Designing a minibinder for an ArnR1-like winged helix protein

A phenylalanine with an arginine beside it marks the binding site on this target, an ArnR1-like winged helix-turn-helix domain-containing protein from a Candidatus Lokiarchaeota archaeon. All structures and binding effects here are computed, not measured.

Target: MSNNSGTNFFKLFRRRGFSETLEILAECPNFELQQSLFFKRLTNSNSYPNIFFRVKSDLLKHNLIAYKLDKENNKVIYLTEKGVKIWNRINEIEKLL

Starting 86-residue minibinder: SAAASRRRFVRKLKRESRDLLRSQGATELASQLPDDDGDDPEDQAELATFIMSDAVEDARERGDERSARLFAAHLSRLRRRIADHQ

Structure prediction before any mutation:
Amino acid sequence: MSNNSGTNFFKLFRRRGFSETLEILAECPNFELQQSLFFKRLTNSNSYPNIFFRVKSDLLKHNLIAYKLDKENNKVIYLTEKGVKIWNRINEIEKLL
Amino acid sequence: SAAASRRRFVRKLKRESRDLLRSQGATELASQLPDDDGDDPEDQAELATFIMSDAVEDARERGDERSARLFAAHLSRLRRRIADHQ
Repeated sequence: MSNNSGTNFFKLFRRRGFSETLEILAECPNFELQQSLFFKRLTNSNSYPNIFFRVKSDLLKHNLIAYKLDKENNKVIYLTEKGVKIWNRINEIEKLL
Repeated sequence: SAAASRRRFVRKLKRESRDLLRSQGATELASQLPDDDGDDPEDQAELATFIMSDAVEDARERGDERSARLFAAHLSRLRRRIADHQ
């Protein structure tokens, strides 16, 4: 039985933007980063913001990331509690390989 | 519809930005602004803005002040047009 109506985890996980987004945010204090700095981090790893935009809606839909504004009204992207849990599970799986 | 108009507007901005980048030899940055239109137009406007800002910085770092001024002028105009378009 296949689930053709929803996002399959393996399809999402295979997309470059998925793991890179979770990894970058997981390395940041409080799991958050101003979006402009997040884009710079993607560029430094030979990725560009478009790989994030291709997964952004799925990350938001599954409540893995969210946005807030800082004191200066800048967009801040952060890992939700669920996003942190998913990232930890991914790391646990990677240790078994 | 307003949504369709916004998508067409953003596609035009991406094309103009891509063409300017190519004209100044910034072909790798230009490749980051593809013609696809399946994405959220607001995300694509943010992408174009970021790519042009990065182009300005790159030109300045390499001492290409002519390109930097061209990219900066375009970036300034692009930001205003995005804000002014319905």

The binder starts out docked mainly through helix 3. Its L47 rests on target P49, N50 and F53, and its F50 on target F39, K40 and P49, while acidic side chains pair with target K40, R54, K56 and K75. Every replacement is made in the binder, on the running best.

1. Does the mutant with D to F at position 43, Q to N at 44, F to W at 50 and E to D at 57 bind more tightly than the starting design? No; predicted binding is weaker. No reliable pose emerges, so the new contacts are unknown. The old D43 and E57 pair with target K56 and K40, and Q44 hydrogen-bonds to target N50. Removing a charge and shortening polar side chains may disrupt these links.

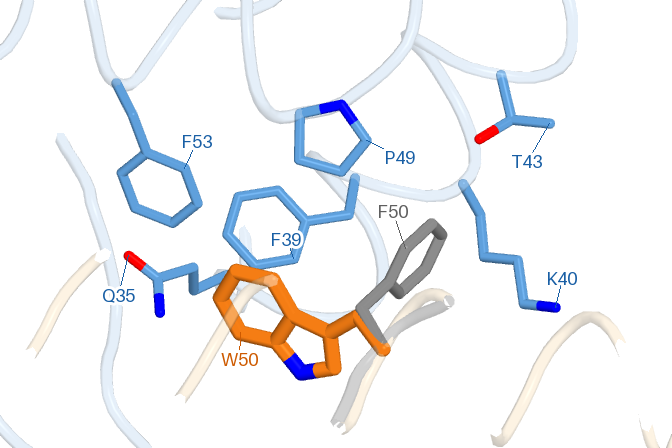
F to W at position 50, overlaid on the earlier pose near target F39, K40 and P49, with the old side chain gray, the new orange and target residues blue. Only one of the repeated predictions is pictured each time, with dashes for its possible hydrogen bonds; a bond that most other predictions lack is treated as absent in the text.

2. Is D to E at position 54 harmful or helpful to the complex? Helpful, by prediction. Both helix 3 acids form a salt bridge with target K40, but the longer glutamate may reach it more comfortably. E54 is carried forward.

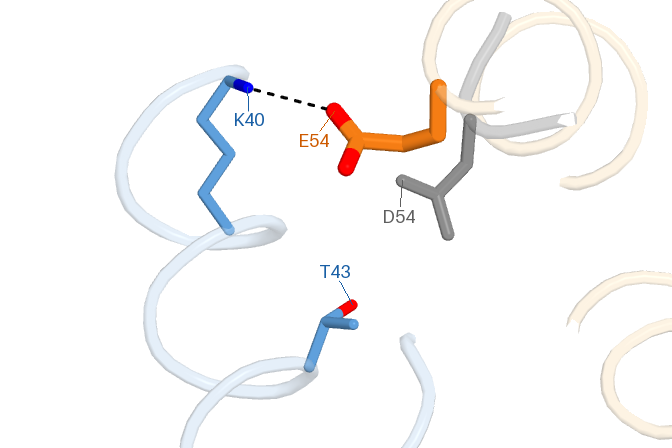
D to E at position 54, with target K40 and T43.

3. How would E to K at position 46, L to F at 47, F to L at 50 and E to V at 54 change the interaction? They would weaken it greatly, the model suggests. The binder cannot be placed with confidence. The acids that pair with target K75 and K40 are gone and the central hydrophobic pair is reshaped, any of which could matter.

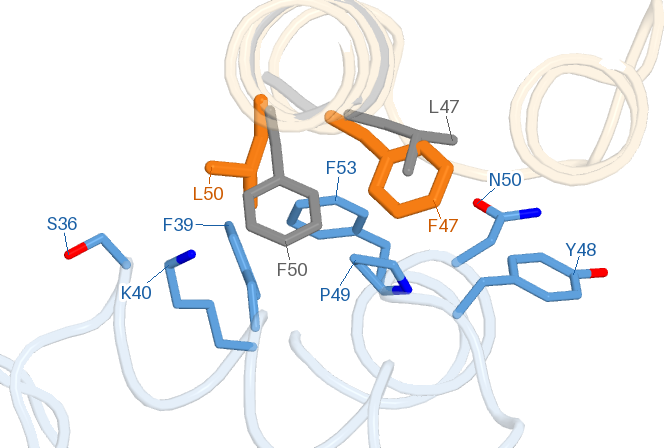
F to L at position 50 and L to F at 47, overlaid on the earlier pose near target F39, P49 and F53.

4. With D to Y at position 39 and E to W at 46, does the binder hold the target more tightly? No, predicted binding is essentially unchanged. In the binder's loop, Y39 turns a glancing contact into packing on target N50, F53 and R54, and hydrogen-bonds to that arginine. W46 lies against target Q35, F39 and F53. Losing the salt bridge to target K75, and binder L47's contact with target N50, may offset these gains. Neither replacement is kept.

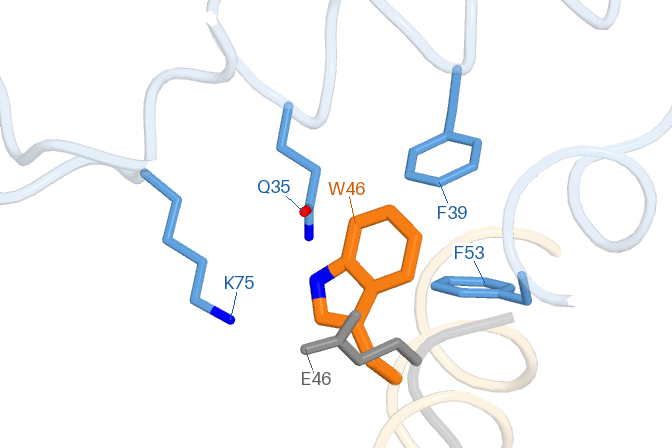
E to W at position 46, with target Q35, F39, F53 and K75.

5. Are D to S at position 39, D to L at 43, E to D at 46 and E to A at 54 harmful or helpful? Very harmful in the prediction, which finds no dependable pose. The acids facing target K56 and K40 disappear and the one facing target K75 shortens, plausibly spoiling the charge match with this basic surface.

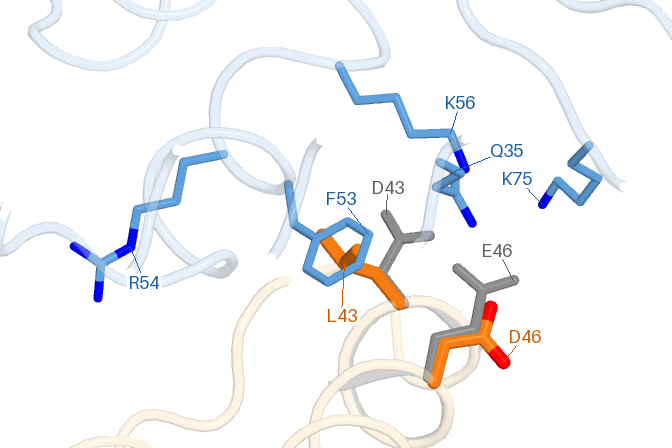
D to L at position 43 and E to D at 46, overlaid on the earlier pose near target F53, K56 and K75.

6. What would E to W at position 46 and F to W at 50 do to the interaction? They are expected to weaken it. W46 trades the salt bridge with target K75 for packing on target F39 and F53. W50 keeps target F39 and P49 but exchanges K40 for T43, and binder L47 leaves target N50. The two bulky rings may fit poorly together in this setting.

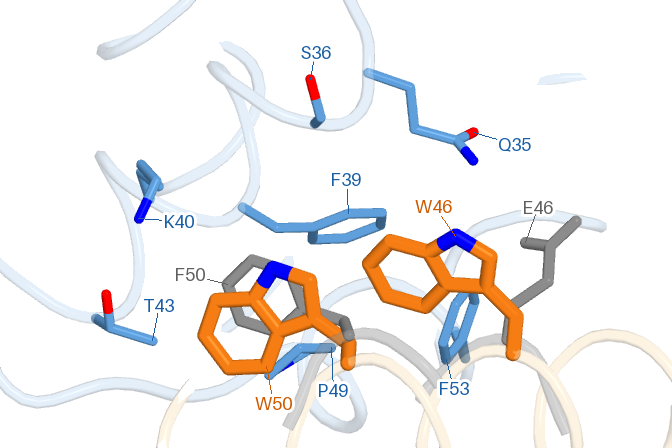
F to W at position 50 and E to W at 46, with target F39, T43, P49 and F53.

7. Does the mutant with R to K at position 11, D to L at 36, D to Y at 39 and F to W at 50 bind more tightly than the running best? Yes, tighter binding is predicted. W50 retains the phenylalanine's contacts and adds packing and a backbone hydrogen bond at target S36, plausibly through its ring NH, which phenylalanine lacks. Y39 again covers target N50, F53 and R54. L36 gives up a salt bridge to target R54, and K11 makes no lasting contact. All four carry forward, their separate contributions unknown.

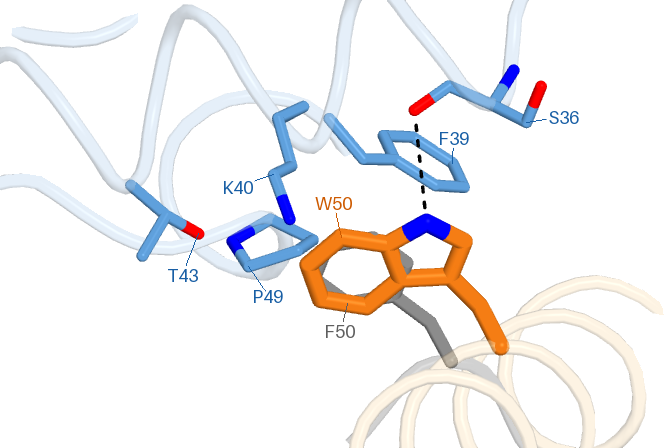
F to W at position 50, with target S36, F39, K40 and P49.

8. Is E to W at position 46, on its own, harmful or helpful? Strongly harmful, as modelled. The glutamate it replaces hydrogen-bonds to target Q35 and pairs with target K75, links that this version of the binder may depend on. The mutant has no trustworthy pose to show what the tryptophan does instead.

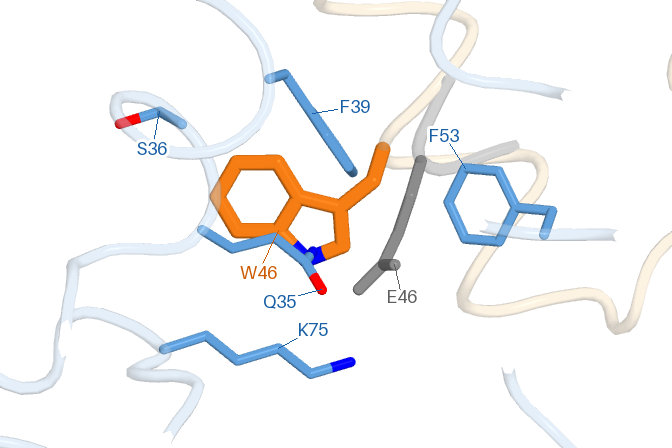
E to W at position 46, with target Q35, F39, F53 and K75.

9. How would L to I at position 47, W to F at 50, E to Y at 54 and E to Q at 57 affect the interaction? They would weaken it sharply, by prediction, leaving the docking uncertain. The new side chains cannot reproduce W50's hydrogen bond to target S36 or E54's salt bridge to target K40, and isoleucine may sit differently on target P49 and F53.

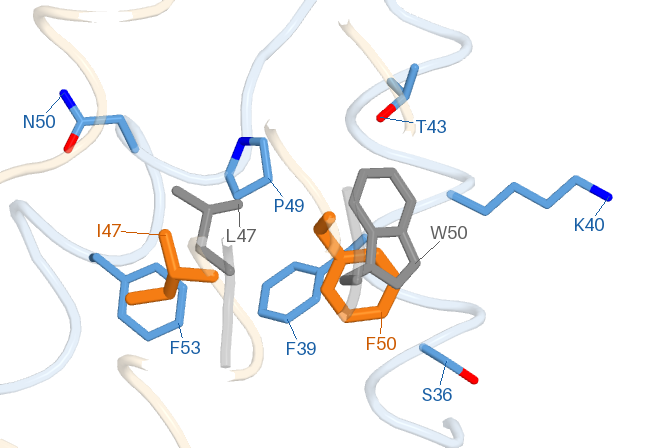
W to F at position 50 and L to I at 47, with target S36, F39, P49 and F53.

10. With Q to F at position 32, L to D at 36, E to W at 46 and E to R at 61, is binding tighter? Yes, the model favors this mutant. On helix 2, F32 extends the glutamine's contact with target Y48 to T43 and P49. The restored D36 pairs with target R54 and hydrogen-bonds to target N50. W46 spreads across target Q35, S36, F39 and F53, while R61 has no stable partner. Binder Y39 and Q44 lose their hydrogen bonds. All four replacements stay; since W46 fares badly alone, its value appears to depend on its companions.

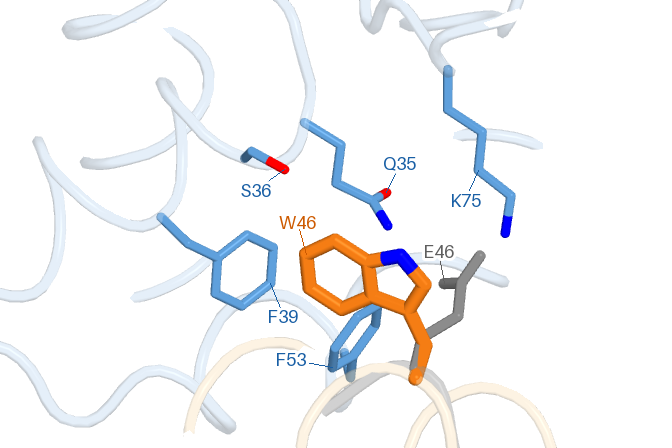
E to W at position 46, with target Q35, S36, F39 and F53.

11. Do F to A at position 32, G to M at 38, D to S at 43 and E to Y at 57 harm or help the complex? They are predicted to harm it severely, and no convincing pose forms. Binder G38 and E57 only graze the target, so likelier causes are losing the ring against target T43 and P49, or the acid paired with target K56.

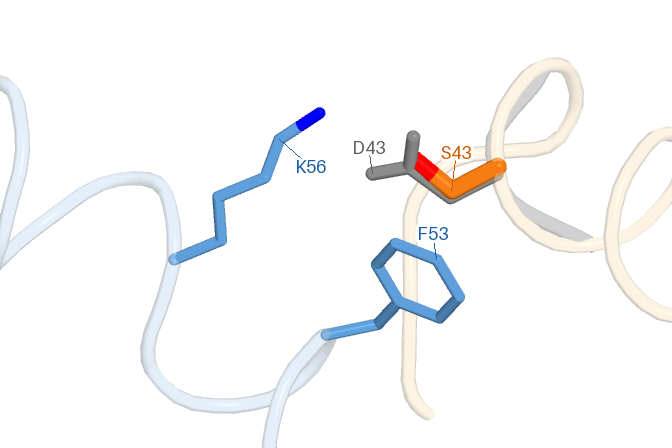
D to S at position 43, overlaid on the earlier pose near target F53 and K56.

12. How would E to K at position 28 and I to V at 51 change the interaction? They would strengthen it, according to the model. Neither old residue contacts the target consistently; now K28 just brushes target N46, and V51 still has no regular partner. The contacts do not explain the gain. Both are kept.

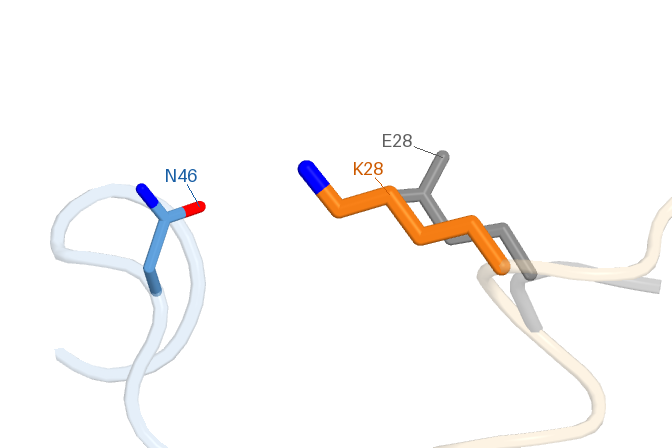
E to K at position 28, with target N46.

13. Does the mutant with P to D at position 34, W to E at 46, W to F at 50 and E to Q at 54 bind more tightly? No; computed binding is much weaker. E46 regains target Q35 and K75 but surrenders the tryptophan's broad packing. F50 loses target S36, Q54 cannot form the salt bridge to target K40, and D34 finds no steady partner. Binder D36 also releases target N50 and R54, with binder D35 taking over the arginine. The new polar links apparently cannot cover these losses.

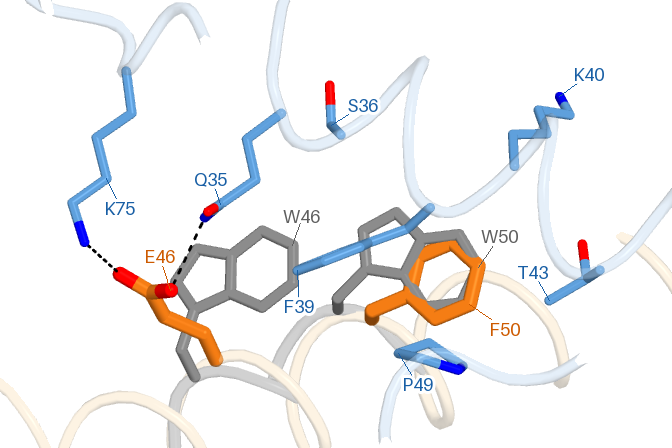
W to F at position 50 and W to E at 46, with target Q35, S36, F39 and K75.

14. Are F to L at position 32, P to D at 34, Y to D at 39 and L to A at 47 harmful or helpful? Very harmful, the prediction says. L32 preserves contact with target T43 and P49, and D34 gains a backbone hydrogen bond to target N50. However, D39 only skims the surface that tyrosine covers, A47 loses target F39 and P49, and binder W46 slips off target F53. Thinner central packing is the likely cost.

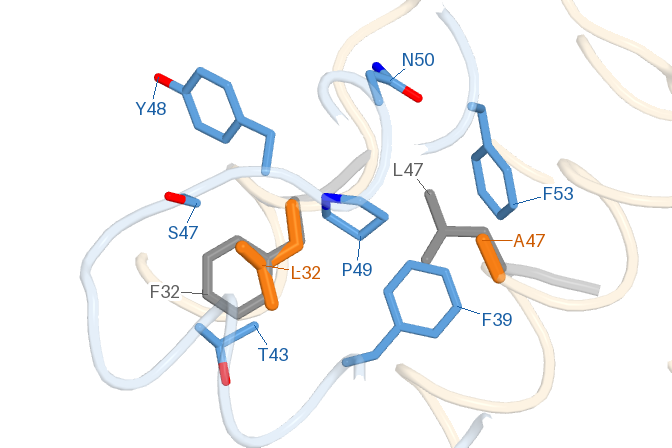
F to L at position 32 and L to A at 47, with target F39, T43, P49 and F53.

15. What would F to K at position 32, G to A at 38, L to N at 47 and R to N at 61 do to the interaction? They are expected to weaken it greatly, with no credible pose. Removing R61 takes a like charge away from target K40, but polar side chains probably suit target F39 and P49 poorly compared with binder L47 and F32.

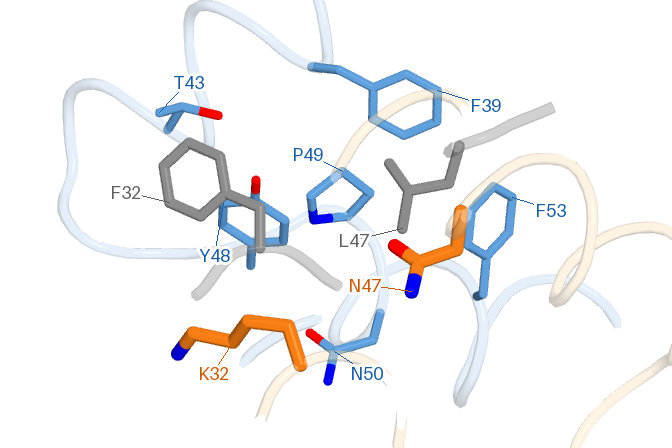
L to N at position 47 and F to K at 32, overlaid on the earlier pose near target F39, T43 and P49.

16. With F to L at position 32, P to D at 34, Y to D at 39 and W to R at 46, does the binder hold more tightly? No; predicted binding is far weaker, and its placement is unresolved. Both binder rings that lie on target F53 are removed, and R46 may be repelled by target K75.

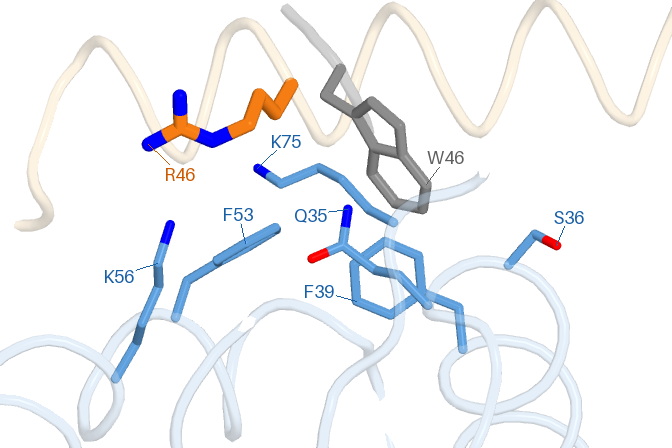
W to R at position 46, with target F39, F53, K56 and K75.

The best design overall is mutant 12, with a confidently modelled interface and much stronger predicted binding than the start: SAAASRRRFVKKLKRESRDLLRSQGATKLASFLPDDDGYDPEDQAWLATWVMSEAVEDARRRGDERSARLFAAHLSRLRRRIADHQ

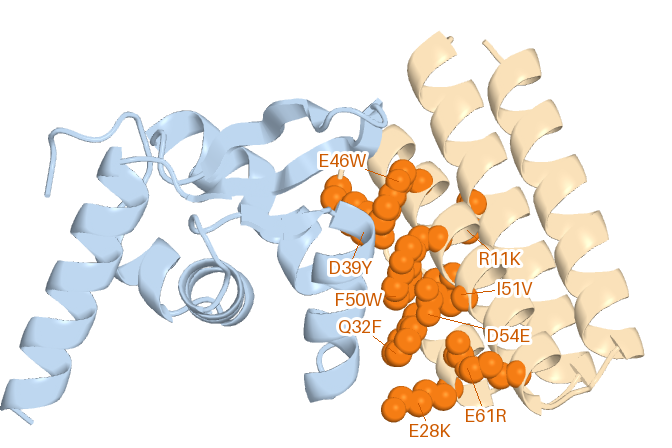
The final complex, with the target pale blue, the binder pale orange and side chains that differ from the start as orange spheres.

The predictions favor a hydrophobic center bordered by acids. In the center, binder Y39 and W46 cover target F53, L47 meets target F39 and P49, and F32 rests on target T43 and P49. Binder W50 packs on target F39 and K40 and hydrogen-bonds to the backbone of target S36. At the border, binder D36, D43 and E54 pair with target R54, K56 and K40 respectively, with glutamate preferred over aspartate at position 54.

The predictions disfavor mutants that remove the acid at binder position 43 or 54, or put small or polar side chains at 32 or 47, although these changes always come with others. Tryptophan at binder position 46 is best avoided as a lone addition: it is favored only in a design that also carries F32, D36, Y39 and W50.